The target is UDP-glucose 4-epimerase from Burkholderia, possibly a single domain of it: MSMQGVVRDGDWTIGVSTELRPDGAFECRVHVLQRVEPAPLRREFVHGGMFRSEQDAMLDGLHEGMMWIARRRGLARPYA

The starting binder is an antibody Fv, with heavy and light variable domains: VH: EVQLLESGGGLVQPGGSLRLSCAASGFTFSDYAMSWVRQAPGKGLEWVSSISRNGGSTYYADSVKGRFTISRDNSKNTLYLQMNSLRAEDTAVYYCARSLNEYSPRHIGMGVWGQGTTVTVSS VL: QAVLTQPASLSASPGASASLTCTLRSGFRVTLAQVYWYQQKPGSPPQYLLRYFADFLKQQGSGVPSRFSGSKDASANAGILLISGLQSEDEADYYCMINLGNMAVFGGGTKLTVL

The two are predicted to dock like this:
């Protein structure tokens, strides 16, 4: 079972999918993509933990993707 | 029935200390992250602190860092907030709040709230 | 430099709809944020209403009527709480909240009056 989602903001895209691990916790695969020349910038990571909620795993992965974009934009400092 | 009941509020002078407690019942306390949120008279909500379900991670708002300590005793189903070096701006109703879901990170939402306990810091 | 801005007050008639906004500071994108909504009546603690990221990822609080819904206006960089079919008991303060890293940040709140 997996939830999947795609979020777009300007030239940025975050793709996420969840997967149930054998130990019963959910993990979230996160793709961040930016359309820029000469080639797209992309980052993949797997974001997991002790999530029993598939929605919580997906939300945490999306949050990490958002923070990664903020760092790339030079907005990485909290409240800056 | 899920219940959170705060206690330990009162009147204290600047520079003083108070310890707040939040008694939890009706759910498995050790499965949930917990938070403190405060509200000054006539003002909005301000997040104060959060703690992971096992107590291994704690986080604080900048306004209280170094002065307040969040802790929990899972054997007693109780959340605590030790408040030291109190200032007038700490005057507020302090709410205890539980995470929305079991095993959620402490930063994902607050689903259940207590009734609050009032702290007044005045000379 | 508030992270979240909400109008201080809003009035609407019974049976009408109210649209409460929660605008993120420049540099944050609402399209990338999970927006939480809380209701607080005078003399009472806040109560969780709902959370909204996108239509595929949203959650209504237990016992919260379906006339409460979340959405976003990306062009305004704002989360939206829509209350349709307004009733007198909807008169309350409404707060939005987002997470920034390990911190929670609330908006200043909107006082909704039902006239």
């Amino acid at each position: 079972m997996s939830m999947q989602g795609v979020v777009r903001d300007g030239d940025w895209t975050i793709g996420v999918s969840t997967e149930l691990r054998p130990d019963g916790a959910f993990e979230c695969r996160v793709h961040v993509l930016q359309r820029v020349e000469p080639a797209p910038l992309r980052r993949e990571f797997v974001h997991g933990g002790m999530f029993r909620s598939e929605q919580d795993a997906m939300l945490d992965g999306l949050h990490e993707g958002m923070m990664w974009i903020a760092r790339r934009r030079g907005l990485a400092r909290p409240y800056a | 029935e899920v219940q959170l009941l705060e206690s330990g509020g009162g009147l204290v002078q600047p520079g003083g200390s108070l310890r707040l407690s939040c008694a939890a019942s009706g759910f498995t306390f050790s499965d949930y992250a917990m938070s403190w949120v405060r509200q000054a008279p006539g003002k909005g909500l301000e997040w104060v602190s959060s703690i992971s379900r096992n107590g291994g991670s704690t986080y604080y708002a900048d306004s209280v860092k170094g002065r307040f300590t969040i802790s929990r005793d899972n054997s007693k189903n109780t959340l605590y907030l030790q408040m030291n070096s109190l200032r007038a701006e700490d005057t507020a109703v302090y709410y205890c709040a539980r995470s929305l879901n079991e095993y959620s990170p402490r930063h994902i939402g607050m689903g259940v709230w207590g009734q609050g306990t009032t702290v007044t810091v005045s000379s | 430099q508030a992270v979240l801005t909400q109008p201080a007050s809003l009035s609407a008639s019974p049976g009408a709809s109210a649209s409460l906004t929660c605008t993120l500071r420049s540099g944050f994108r609402v399209t990338l944020a999970q927006v939480y909504w809380y209701q607080q009546k005078p003399g009472s603690p806040p109560q969780y209403l709902l959370r909204y990221f996108a239509d595929f990822l949203k959650q209504q609080g237990s016992g919260v009527p379906s006339r409460f819904s979340g959405s976003k206006d990306a062009s305004a960089n704002a989360g939206i709480l829509l209350i349709s079919g307004l009733q007198s008991e909807d008169e309350a303060d409404y707060y939005c909240m987002i997470n920034l890293g390990n911190m929670a940040v609330f908006g200043g709140g909107t006082k909704l009056t039902v006239l």

The site on the target combines strand residues between Met3 and Ile14 with a helical surface running from Gln55 to Arg73, flanked by loops. It offers nonpolar side chains such as Val7, Met58, Leu59, Leu62 and Met66, alongside acidic ones such as Asp9 and Asp56. Numbering is sequential along each chain rather than by an antibody scheme. All structures and binding outcomes here are computed predictions, and none has been measured.

Is the light F56R variant predicted to outperform the starting design at binding? No, it falls far short. In CDR-L2, light Phe56 rests against the target's Gly5, Val7 and Met58, spanning strand and helix. Arginine gives up those contacts and only grazes target Gln55, probably because its charge is poorly suited to this nonpolar patch.

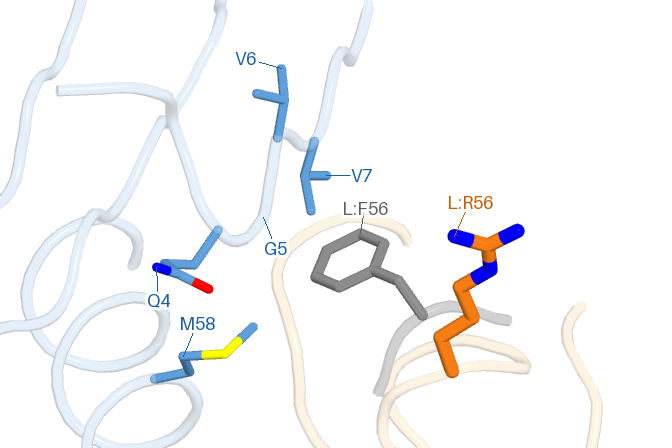
Light F56R is shown beside target Gly5, Val7 and Met58, with the old side chain gray, the new one orange and target residues blue. Dashes in these pictures mark polar contacts in a single prediction; the description keeps to bonds found in a majority of the models.

Does light F56H weaken or strengthen the modelled association with the target? It weakens it greatly. Histidine keeps a ring, but a smaller and more polar one, which may be a poor match for target Gly5, Val7 and Met58. The variant cannot be placed reliably on the target, so this explanation rests on chemistry alone.

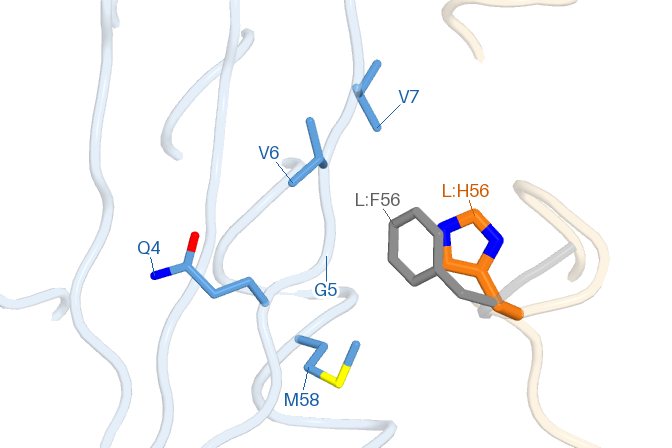
Light F56H is shown with target Gln4 through Val7 and Met58.

How does light F53R stack up against the starting design on predicted binding? Far behind it. Light Phe53, also in CDR-L2, lies against target Val7 and Leu62. No trustworthy complex emerges with arginine, though putting a charge between two hydrocarbon side chains is plausibly costly.

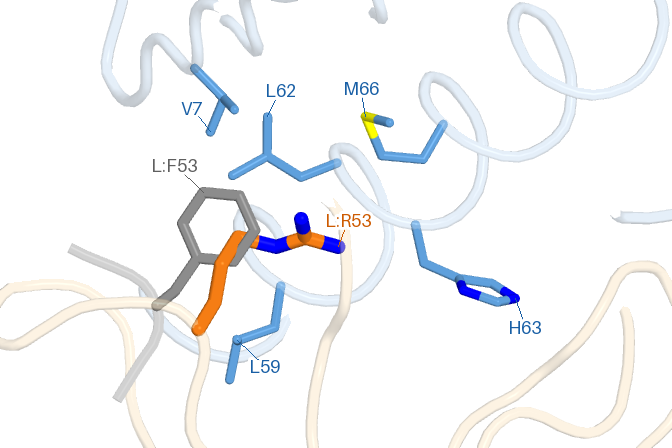
Light F53R is shown among target Val7, Leu59, Leu62, His63 and Met66.

Should we expect light N99P to leave binding intact, or alter it? Expect an improvement, which makes this variant the working design. Light Asn99 in CDR-L3 has no stable contact with the target, and proline only brushes target Tyr79. Elsewhere, light Phe28 gains contact with target Arg77, although light Arg25 also approaches that like charge. The salt bridge from heavy Glu102 to target Arg52 disappears, as does the hydrogen bond from light Thr31 to target Asp9. These contacts do not explain the gain; proline may help by restraining the loop.

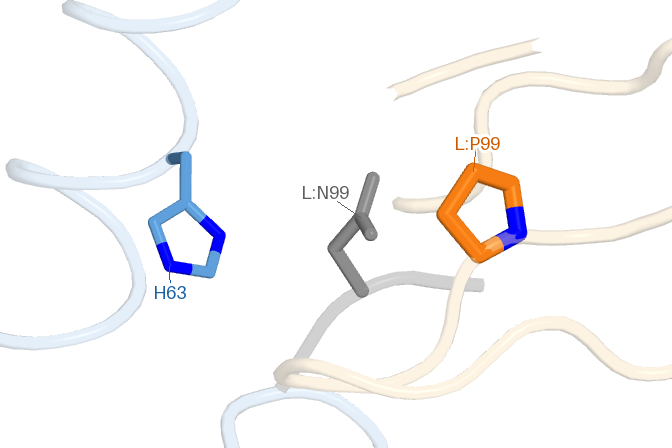
Light N99P is shown near target His63.

What is the call on light A33E: keep, cut or indifferent? Cut, since predicted binding worsens. Light Ala33 in CDR-L1 sits just within reach of target Tyr79, whereas glutamate finds no lasting partner. Light Phe28 also comes away from target Arg77 and Tyr79, suggesting that the larger, charged side chain disturbs this edge of the interface.

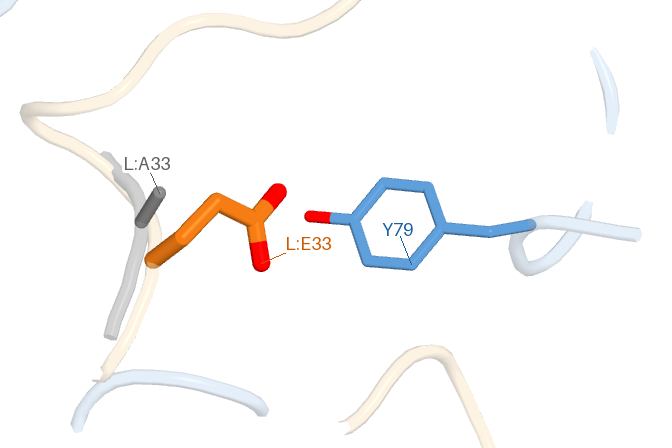
Light A33E is shown with target Tyr79.

Would light R29Y hurt the binder's grip on the target? Yes, severely, according to the prediction. Light Arg29 in CDR-L1 lies against target Asp9 and forms a salt bridge with it. With tyrosine, that pairing gives way to a backbone hydrogen bond with target Tyr79, and light Phe28 loses target Arg77. Removing the complementary charge is the likeliest cause of the drop.

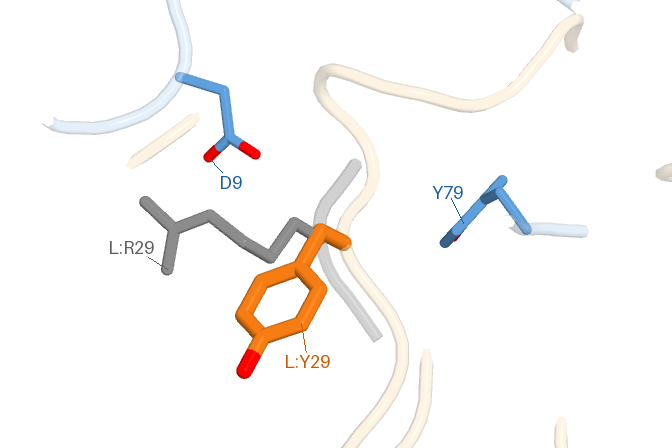
Light R29Y is shown with target Asp9 and Tyr79.

Is the light F28M variant expected to bind better than the working design? No, they perform alike, and phenylalanine stays. Light Phe28 in CDR-L1 touches target Arg77 and Tyr79. Methionine, nonpolar but more flexible, holds only the tyrosine, while light Arg51 gains a hydrogen bond to target Gln55. An aromatic ring seems unnecessary here.

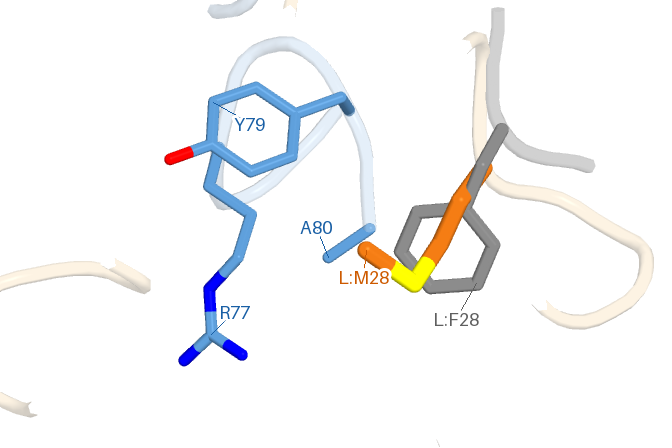
Light F28M is shown beside target Arg77, Tyr79 and Ala80.

Does light F28Y weaken or strengthen the predicted association? It does neither, so the change is not retained. The hydroxyl-bearing ring merely skims target Arg77 and no longer rests on Tyr79. Together with the methionine result, this suggests that packing at light position 28 contributes little.

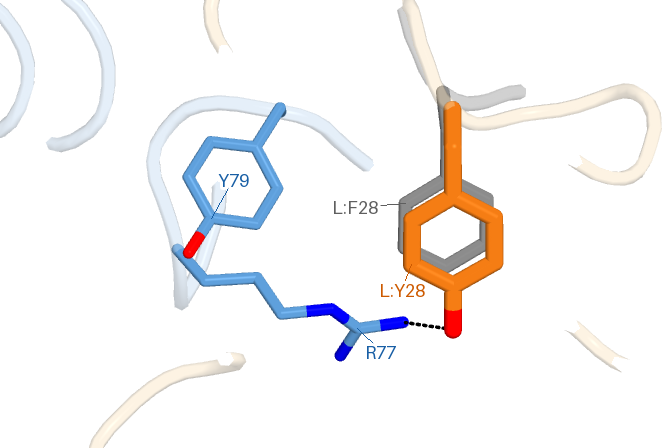
Light F28Y is shown beside target Arg77 and Tyr79.

Where does heavy P105Q stand against the working design on computed binding? Behind it. Heavy Pro105 in CDR-H3 sits against target Phe51, while glutamine leaves that ring and makes only glancing contact with target Asp60. The cost could come from the lost packing or from fitting a longer polar side chain into the loop.

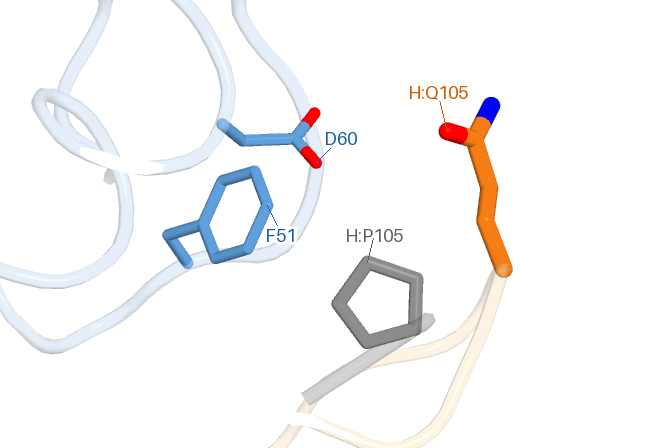
Heavy P105Q is shown with target Phe51 and Asp60.

Should light F56W be expected to shift binding or leave it as it is? The prediction shifts for the better, and the change joins N99P in the working design. Light Phe56 by now contacts target Gly5, Val6, Val7 and Met58. Tryptophan lets go of Val7 but keeps the others and reaches target Val16 and Leu62. In CDR-L1, light Ala33 settles against target Tyr79 as light Phe28 leaves target Arg77. Given the arginine and histidine results, the patch appears to reward a broad, largely nonpolar ring.

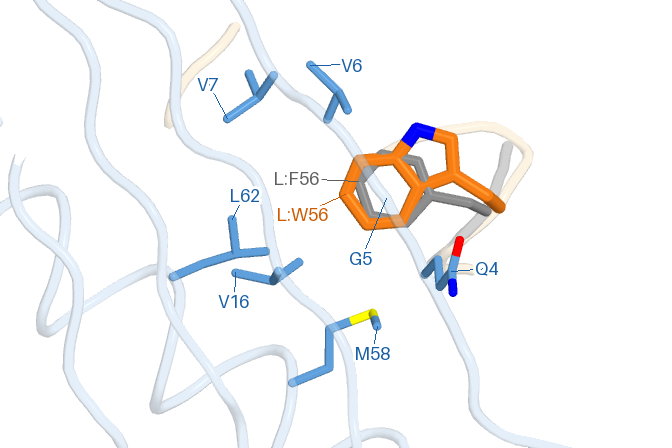
Light F56W is shown with target Gly5, Val6, Val7, Val16, Met58 and Leu62.

Is heavy R53Y a change to keep, to cut or to treat with indifference? Indifference fits, as predicted binding is flat, and arginine remains. Heavy Arg53 in CDR-H2 has no consistent target contact, and tyrosine scarcely reaches target Met50. Heavy Tyr103 gains packing against that methionine but loses its hydrogen bond to target Arg52, perhaps an even trade.

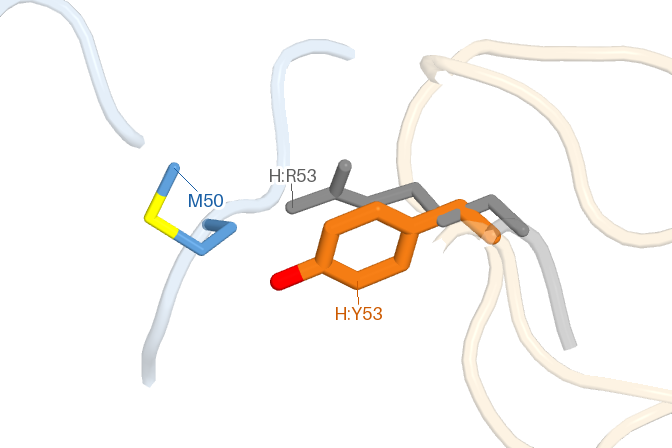
Heavy R53Y is shown near target Met50.

Would light L32F loosen the binder's modelled grip? No, it would tighten it, and the change is carried forward. Light Leu32 in CDR-L1 contacts target Asp9, Met66 and Tyr79, with a backbone hydrogen bond to the last. Phenylalanine gives up Tyr79, keeps the other two and adds target Val7, Arg8, Trp12, Ile14 and Ile69. The larger ring seems to fill a mostly hydrophobic pocket between strands and helix. Around it, light Thr31 meets target Asp9 and light Gly101 gains a backbone hydrogen bond to target His63, while heavy Arg106 releases that histidine and heavy Asn101 leaves target Ser53.

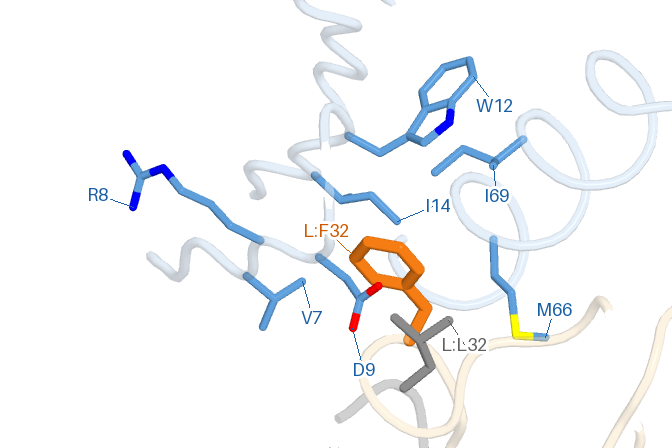
Light L32F is shown among target Val7, Arg8, Asp9, Trp12, Ile14, Met66 and Ile69.

How does light L57N compare with the working design on predicted binding? It trails by a wide margin. Light Leu57 in CDR-L2 nestles against Gln55, Met58 and Leu59 on the target helix. Asparagine only brushes these and Leu62, and its polar amide is probably a poor substitute on so greasy a surface. Light Arg51 also loses its salt bridge to target Asp56, and light Phe53 its contact with target Leu59. New packing between heavy Arg106 and target Glu64 evidently cannot compensate.

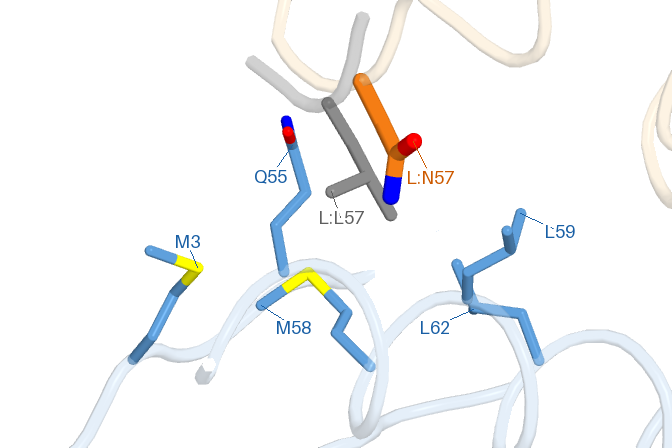
Light L57N is shown with target Met3, Gln55, Met58, Leu59 and Leu62.

Can we expect binding to stay intact with light F32M? No, it is predicted to become much worse. Of the pocket surrounding light Phe32, methionine retains only target Asp9 and Met66, and the bond from light Gly101 to target His63 is lost. Contacts gained elsewhere, including light Phe53 with target Met66, do not make up the difference. Since leucine also does less well than phenylalanine, the pocket seems to need the ring's bulk and shape as well as its hydrophobicity.

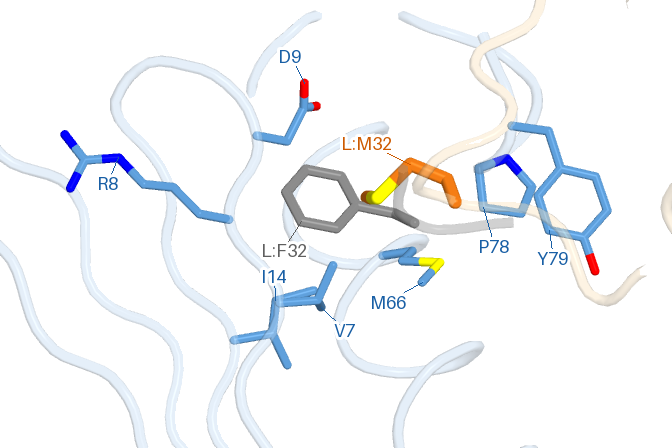
Light F32M is shown with target Val7, Arg8, Asp9, Ile14, Met66 and Tyr79.

What is the verdict on heavy P105S: keep, cut or indifferent? Indifferent, with computed binding about level, so proline stays. Serine loses the contact with target Phe51 and establishes no steady replacement. That makes lost packing an unlikely explanation for the glutamine result, and side-chain length a more plausible one.

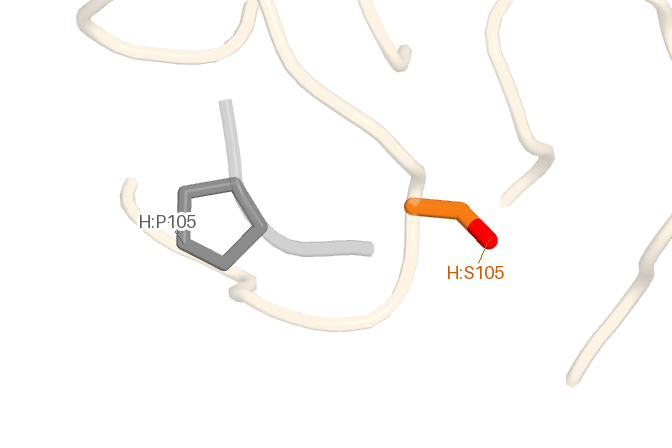
Heavy P105S is shown with the old binder laid onto the new pose, and no target residue lies close enough to be drawn.

Would heavy P105T hurt the binder's hold on the target? No, binding is predicted to hold steady, and the working design is unchanged. Threonine rests against target Phe51 as proline does. This position appears to accept compact side chains, polar or not.

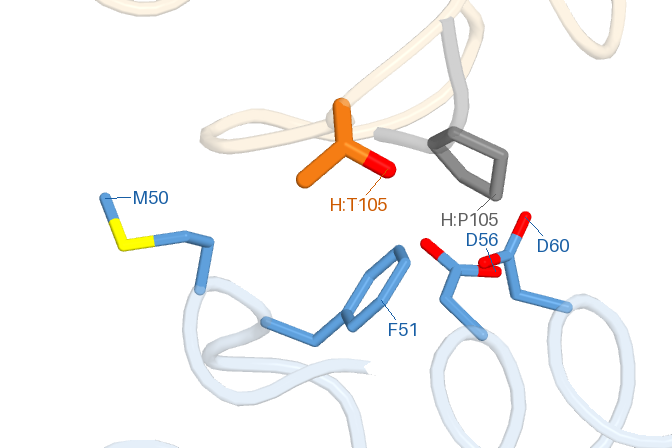
Heavy P105T is shown with target Met50, Phe51, Asp56 and Asp60.

The best design overall carries light L32F+F56W+N99P, has a confidently modelled interface and is predicted to bind far better than the start: VH: EVQLLESGGGLVQPGGSLRLSCAASGFTFSDYAMSWVRQAPGKGLEWVSSISRNGGSTYYADSVKGRFTISRDNSKNTLYLQMNSLRAEDTAVYYCARSLNEYSPRHIGMGVWGQGTTVTVSS VL: QAVLTQPASLSASPGASASLTCTLRSGFRVTFAQVYWYQQKPGSPPQYLLRYFADWLKQQGSGVPSRFSGSKDASANAGILLISGLQSEDEADYYCMIPLGNMAVFGGGTKLTVL

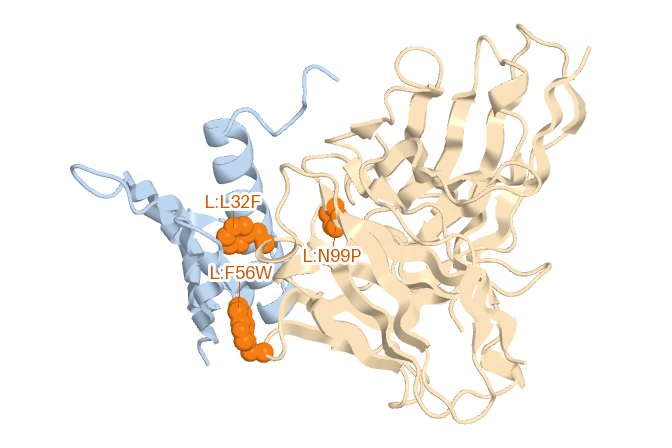
The whole final complex is shown with the target pale blue, the binder pale orange and the side chains of light L32F+F56W+N99P as orange spheres.

The predictions favor a binder whose light chain covers the nonpolar surface where the target's strands meet its helix. That means phenylalanine at light 32 for the pocket around target Trp12, Ile14 and Met66, and a large aromatic at light 56, preferably tryptophan, over target Gly5 and Met58. Light Phe53 and Leu57 complete the hydrophobic cover. Proline is favored at light 99, where the final model shows a backbone hydrogen bond to target His63, though the reason for its benefit remains uncertain.

Around this core, positive side chains meet the target's acids: light Arg29 pairs with Asp9, light Arg51 with Asp56 and heavy Arg106 with Glu64, although only the first pairing is tested directly. Light 28 and heavy 53 tolerate the replacements tried, and heavy 105 does best when compact. The predictions argue against arginine at light 53 or 56, histidine at light 56, asparagine at light 57, methionine at light 32, glutamate at light 33, glutamine at heavy 105, and trading the charge at light 29 for tyrosine.